The target was a cytochrome c domain-containing protein from Cupriavidus.

Target sequence: MWHAALRLALASLATVLMAGAAHAEGQLQRGHANYVLHCSGCHLPDGSGKPAAGIPDMRATVPRLLATAAGRAFLIQVPGTSGSSLKDAEVAELMNWMLPALTGRQDIAPFTTEEVTRDRNQRLDDVAAHRAAILGTNR

Starting minibinder sequence: MPLTNPELNVMFQLFAKIAREEGDQEAIEGMELIRREQRYRRYGDDDDDDERRRRYRDIRRIYRRLRRRYRDRYSDDYIDDLERRYANQ

Predicted structure:
Amino acid sequence: MWHAALRLALASLATVLMAGAAHAEGQLQRGHANYVLHCSGCHLPDGSGKPAAGIPDMRATVPRLLATAAGRAFLIQVPGTSGSSLKDAEVAELMNWMLPALTGRQDIAPFTTEEVTRDRNQRLDDVAAHRAAILGTNR
Amino acid sequence: MPLTNPELNVMFQLFAKIAREEGDQEAIEGMELIRREQRYRRYGDDDDDDERRRRYRDIRRIYRRLRRRYRDRYSDDYIDDLERRYANQ
Repeated sequence: MWHAALRLALASLATVLMAGAAHAEGQLQRGHANYVLHCSGCHLPDGSGKPAAGIPDMRATVPRLLATAAGRAFLIQVPGTSGSSLKDAEVAELMNWMLPALTGRQDIAPFTTEEVTRDRNQRLDDVAAHRAAILGTNR
Repeated sequence: MPLTNPELNVMFQLFAKIAREEGDQEAIEGMELIRREQRYRRYGDDDDDDERRRRYRDIRRIYRRLRRRYRDRYSDDYIDDLERRYANQ
């Protein structure tokens, strides 16, 4: 009886953990698909962009932007993100797939729907000037 | 044999639907292949003819596999609707 109760408790914990992993996997797969659908036409699937055509290589600029709260907000506020048809939760899923995948960084605090809602409404007047101000602050 | 812009547009929308709703990684691979071809057509990248032929073969293979795998959810009527909406995008 004691061993049966322990086995039932372990099975219940394993089921909860597997359900959480499946949910997180689904969020990442939707983020990936939304990147390819909405972003990769200009930036390509690997984020390399076309710098000669004014489409920055995300792999080079994004790590520097992530160093500050202003840079995290900028990634939400860029017209390609803020003006997209994606819901705020879908923008968070997009960022949570894209940023580790394109930068190799595993230390990025997850984006939340609340963070997206807060920052998305603040449109940028001059995107290039705003980016330069943020990147100048980081160096 | 080259895929036409209408064919790529329709295949892309089917792959996007499957990738988002079913979580199928092969659908995402198909989307990425189509984006690579679209970039070539827009900018004239360094892809050679053999690379483009392999890409078309792989896009077609993924399309056939996904049509079979999801036949019950994305029937011929659904594909006809995609053609009406997206072939000339």

Every structure and binding outcome described here came from computation rather than experimental measurement.

## Round 1: Position 20

For binding to the target, mutating arginine 20 to serine was predicted to be detrimental. In the first helix of the starting binder, Arg20 had hydrogen-bonded to the target's Asn34 and formed a salt bridge with its Glu90. With serine, the complex could not be modelled with confidence, perhaps because so short a side chain could reach neither partner. The starting design remained the parent, the best design so far and the basis for the next mutation.

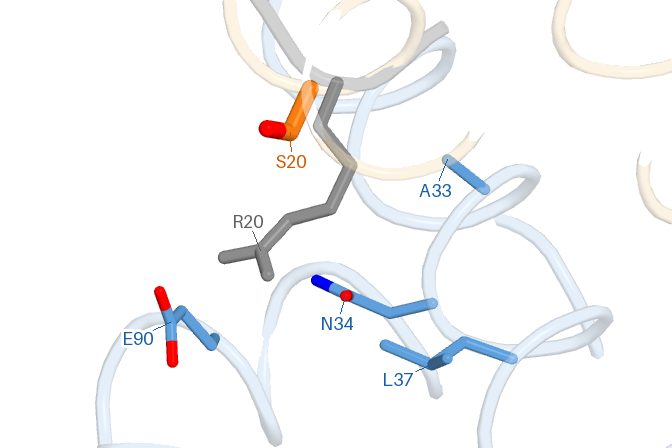
Arginine 20 to serine, with the old side chain in gray, the new one in orange, and the target's Ala33, Asn34, Leu37 and Glu90 in blue. These views use one predicted model apiece and draw its polar contacts as dashes; only those that persist from model to model count as bonds in the text.

## Round 2: Position 35

With arginine 35 changed to tryptophan, the binder's predicted hold on the target loosened. From the second helix, Arg35 had hydrogen-bonded to the backbone of the target's Val36 and Leu37 and rested against Gly41. The mutant had no reliable placement. A flexible arginine can offer hydrogen bonds to several backbone carbonyls at once, which a rigid indole probably could not match. Arginine was kept.

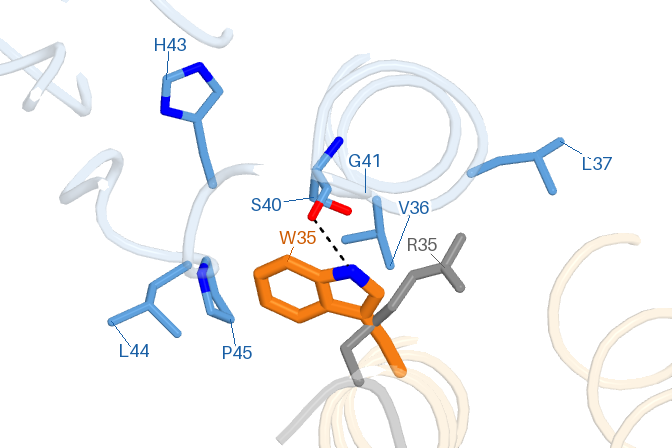
Arginine 35 to tryptophan, near the target's Val36, Leu37, Ser40 and Gly41.

## Round 3: Positions 20 and 58

When arginine 20 to lysine and aspartate 58 to arginine were introduced together, the predictions showed tighter binding. Lys20 preserved the hydrogen bond to the target's Asn34 and lay against Ala33, although the salt bridge to Glu90 disappeared. The binder's Arg39 also lost its hydrogen bond to the target's Gly49 backbone. Position 58, in the third helix, made no lasting contact before or after.

The salt bridge thus appeared dispensable, but the gain could not be assigned to either mutation alone. Both passed into the new parent.

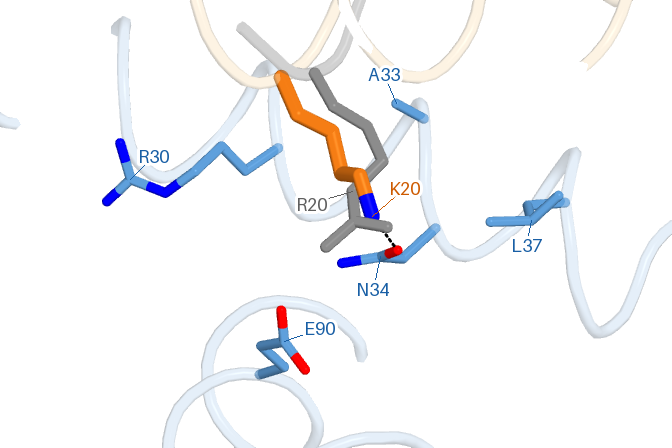
Arginine 20 to lysine, near the target's Arg30, Ala33, Asn34, Leu37 and Glu90.

## Round 4: Positions 19 and 28

Alanine 19 to leucine and isoleucine 28 to leucine were evaluated as a pair, and the prediction was strongly unfavorable. Ala19, in the first helix, had only grazed the target's Ala33, while Ile28, in the second, had leaned on His32. No dependable binding geometry emerged for the mutant. Added bulk at 19 or shifted branching at 28 might have spoiled the fit, and both mutations were discarded.

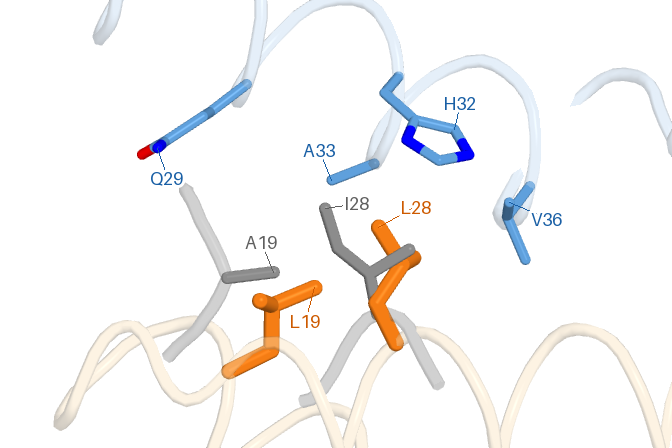
Isoleucine 28 to leucine and alanine 19 to leucine, beside the target's Gln29, His32, Ala33 and Val36.

## Round 5: Position 12

Phenylalanine 12 to leucine was beneficial for predicted binding. In the parent's first helix, Phe12 had contacted the target's Val36 and Leu37, whereas Leu12 touched Leu37 alone. Elsewhere, the binder's Ile28 gained contact with the target's Gln29, and its Arg39 found a hydrogen bond to the Ser40 backbone while escaping the like charge of Lys50. The smaller hydrophobic side chain may have let the binder settle more comfortably along the target's helix. This design became the parent.

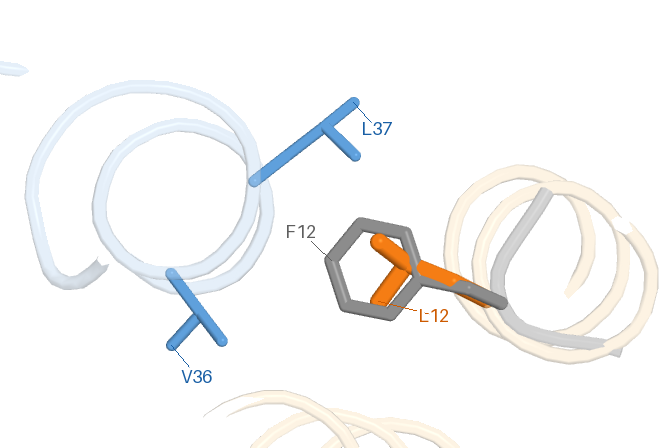
Phenylalanine 12 to leucine, facing the target's Val36 and Leu37.

## Round 6: Position 19

With alanine 19 mutated to serine, the modelled hold on the target was essentially unchanged. Ala19 had brushed the target's Gln29 and Ala33, and the serine formed a hydrogen bond to Gln29. Such a bond often merely replaces one made to water, which could explain the lack of gain. The parent kept alanine.

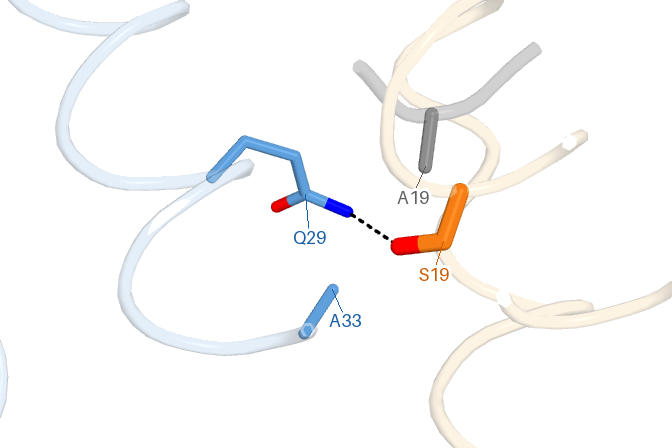
Alanine 19 to serine, near the target's Gln29 and Ala33.

## Round 7: Position 42

Introducing arginine 42 to lysine left computed binding steady. Arg42, in the binder's second helix, had made only glancing contact with the target's Gly41, and lysine had no persistent partner. The binder's Arg39 gained a hydrogen bond to the target's His43 backbone, without evident benefit. This exchange of positive residues at the fringe of the interface was not carried forward.

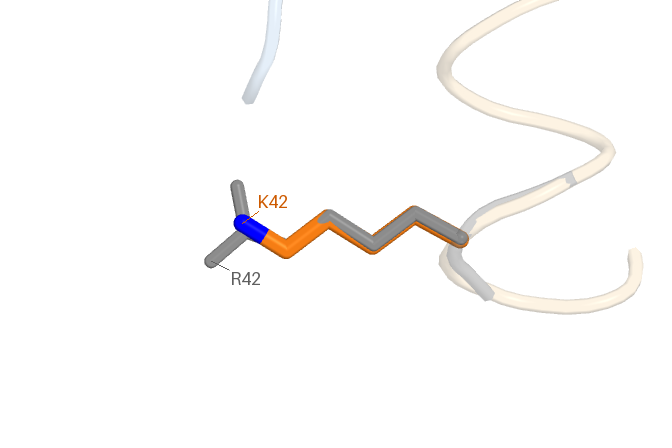
Arginine 42 to lysine, with the old binder laid onto the new pose and no target residue close enough to be drawn.

## Round 8: Position 25

Glutamine 25 to threonine was assessed for its effect on binding, and the computed verdict was neutral. From the second helix, both side chains merely skimmed the target's Gln29, so shortening this polar residue apparently cost little. Glutamine stayed.

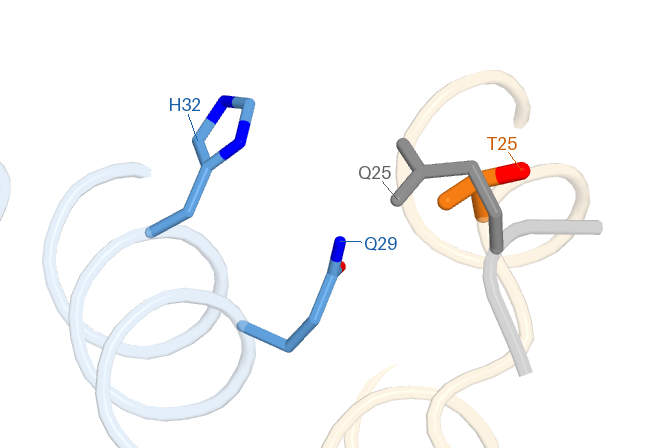
Glutamine 25 to threonine, near the target's Gln29 and His32.

## Round 9: Positions 16 and 28

The combination of alanine 16 to valine and isoleucine 28 to serine was predicted to be highly detrimental. Ala16, in the first helix, had sat against the target's Leu37, and Ile28 against Gln29 and His32. The double mutant could not be positioned with any certainty. Valine may have crowded a close contact, or serine may have removed useful nonpolar surface, but their effects were not separated. Neither was retained.

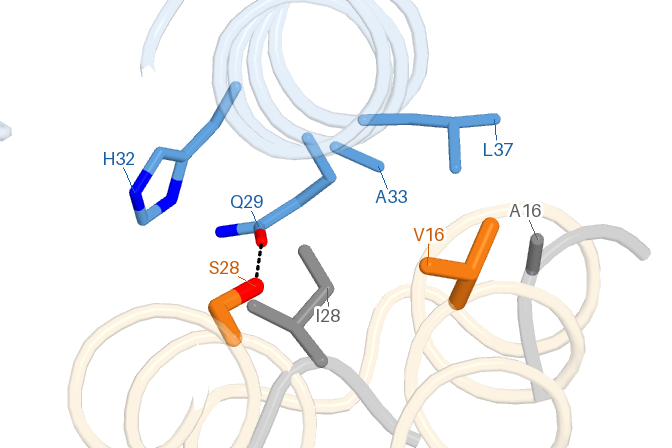
Isoleucine 28 to serine and alanine 16 to valine, with the target's Gln29, His32, Ala33 and Leu37.

## Round 10: Position 19

With alanine 19 changed to asparagine, the predicted hold loosened sharply. In place of alanine's light contact with the target's Gln29 and Ala33, there was no trustworthy model of the complex. Since serine had been tolerated, polarity alone was an unlikely cause. Limited room would fit all the variants here, including the pair containing leucine, and asparagine's weak helix propensity may have contributed. Alanine remained.

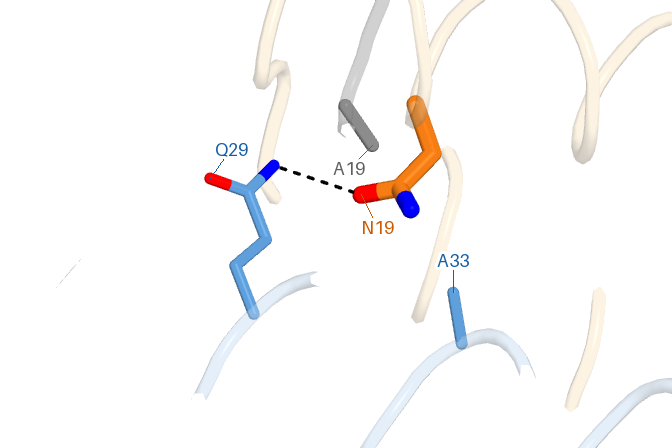
Alanine 19 to asparagine, beside the target's Gln29 and Ala33.

## Round 11: Position 13

When glutamine 13 to histidine was introduced, modelled binding stayed about level. Both residues reached from the first helix just to the edge of the target's Leu37, suggesting that the position contributed little to recognition. The parent was unchanged.

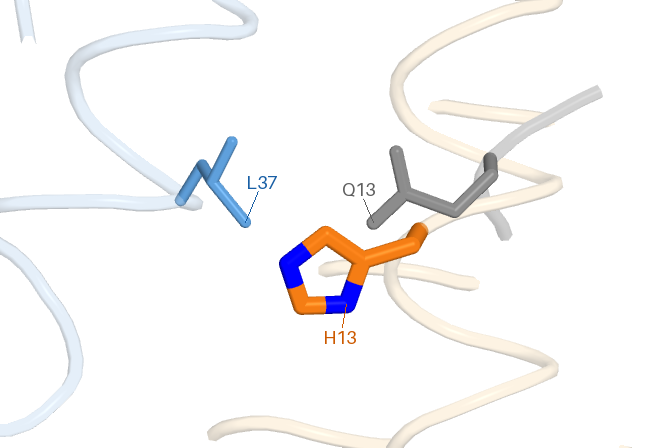
Glutamine 13 to histidine, near the target's Leu37.

## Round 12: Position 31

For methionine 31 to phenylalanine, the binding prediction was very unfavorable. Met31, in the second helix, had nestled against the target's Ala33, Val36 and Leu37, and its replacement left the binding mode unresolved. A flexible methionine can mould itself to such a hydrophobic patch, whereas a broad, rigid ring probably could not be accommodated. Methionine was kept.

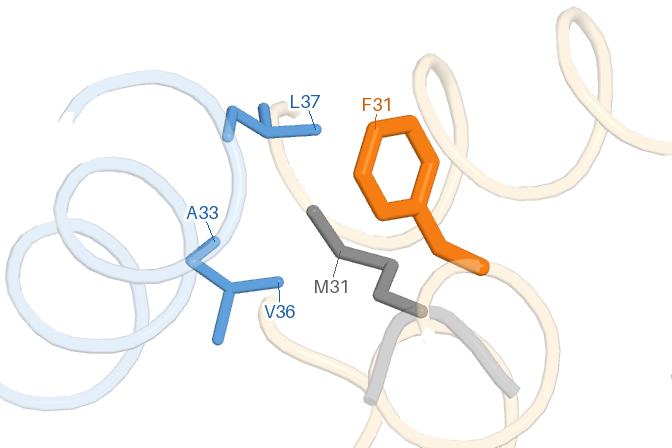
Methionine 31 to phenylalanine, facing the target's Ala33, Val36 and Leu37.

## Round 13: Position 16

Alanine 16 to glutamate was severely detrimental to computed binding. Glutamate still contacted the target's Leu37, as alanine had, so the contacts alone did not explain the loss. A larger, charged side chain was plausibly costly against a hydrophobic surface with no compensating partner. Together with the earlier pair containing valine, this suggested a preference for a small nonpolar residue. The mutation was dropped.

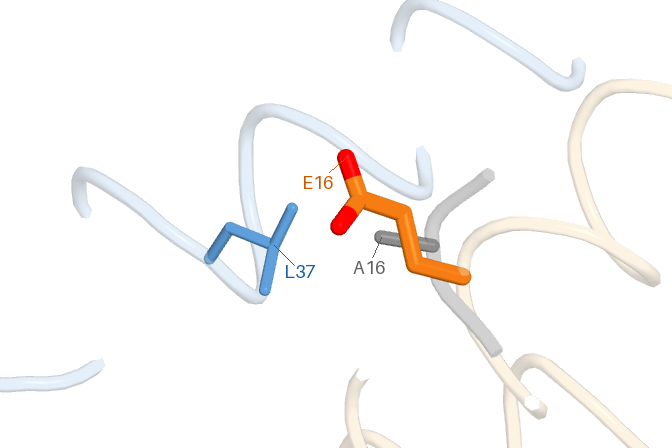
Alanine 16 to glutamate, against the target's Leu37.

## Round 14: Position 43

With tyrosine 43 replaced by phenylalanine, the binder's expected hold hardly changed. Tyr43, at the end of the second helix, had lightly touched the target's Gly41 and Cys42, while phenylalanine lay against the loop residues Lys50 and Ile55. The new packing brought no clear advantage, and the hydroxyl seemed unimportant in this parent. Tyrosine stayed.

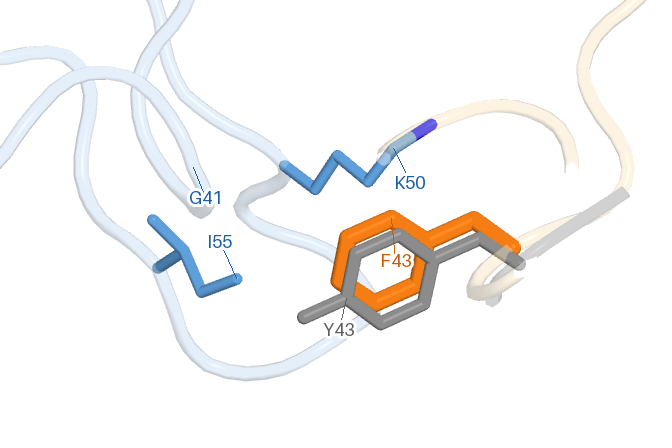
Tyrosine 43 to phenylalanine, with the old binder laid onto the new pose, near the target's Gly41, Lys50 and Ile55.

## Round 15: Position 39

Introducing arginine 39 to histidine gave much tighter predicted binding. Arg39, in the second helix, had hydrogen-bonded to the target's Ser40 backbone. His39 bonded instead to the backbone of Cys42 and fitted against Cys42, Leu44 and Lys50. Contacts also appeared farther away: the binder's Ala19 backbone hydrogen-bonded to the target's Gln29, its Glu32 met Pro45, and its Arg35 met Ser40.

The compact, largely uncharged ring probably suited this site because it combined hydrogen bonding with packing, without bringing a full positive charge toward Lys50. This design became the parent.

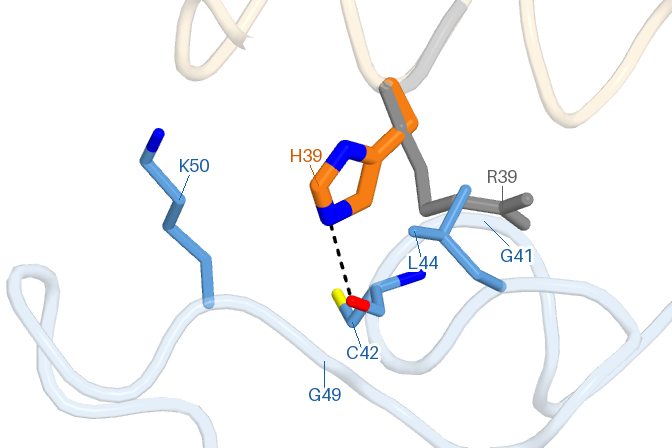
Arginine 39 to histidine, with the old binder laid onto the new pose, among the target's Gly41, Cys42, Leu44, Gly49 and Lys50.

## Round 16: Position 20

Lysine 20 to tyrosine was evaluated, and the predicted effect on binding was unfavorable. Like lysine, tyrosine contacted the target's Arg30 and Ala33 and hydrogen-bonded to Asn34, and it added packing against Asn34. However, the binder's Ala19 backbone lost its hydrogen bond to the target's Gln29. The stiff ring may have displaced this part of the helix. With serine also disfavored, the position appeared to need both reach and flexibility, and lysine was retained.

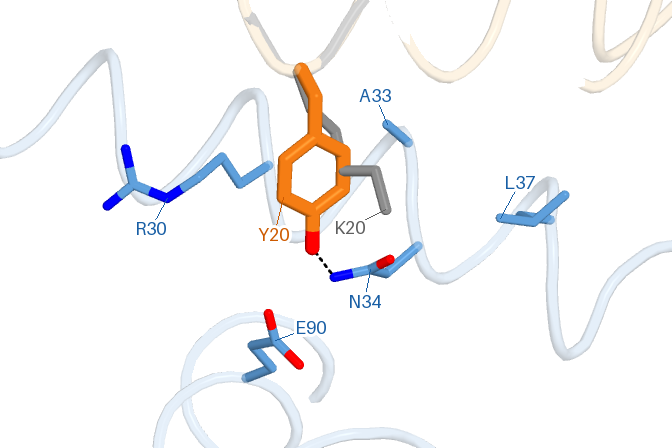
Lysine 20 to tyrosine, near the target's Arg30, Ala33, Asn34, Leu37 and Glu90.

## The resulting design

The best design came from round 15 and combined phenylalanine 12 to leucine, arginine 20 to lysine, arginine 39 to histidine and aspartate 58 to arginine. Its interface was modelled with confidence, and its predicted binding was far better than that of the starting design.

Final sequence: MPLTNPELNVMLQLFAKIAKEEGDQEAIEGMELIRREQHYRRYGDDDDDDERRRRYRRIRRIYRRLRRRYRDRYSDDYIDDLERRYANQ

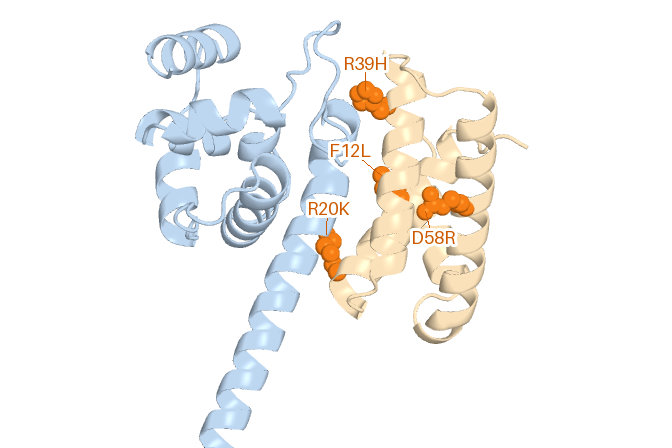
The whole final complex, with the target in pale blue, the binder in pale orange and the side chains that differ from the start as orange spheres.

## What the predictions favored

Against the target's hydrophobic patch of Ala33, Val36 and Leu37, the predictions favored modest nonpolar side chains: the binder's Leu12, Ala16 and flexible Met31. Beside them, its Ile28 lay on the target's Gln29 and His32, although it was never mutated alone, and its untested Glu32 hydrogen-bonded to His32. Position 19 was best left as small as alanine or serine.

The favored polar anchors were a long, flexible donor at binder position 20 for the target's Asn34, arginine at 35 for the backbone of Val36 and Leu37, and histidine at 39 between Cys42, Leu44 and Lys50. The binder's Tyr43 extended the packing to the target's Ala53 and Ile55, while positions 13, 25 and 42 tolerated the polar exchanges tried.

The predictions argued against charge at 16, larger residues at 19, a very short side chain at 20, and bulky aromatic rings at 12, 20, 31 or 35.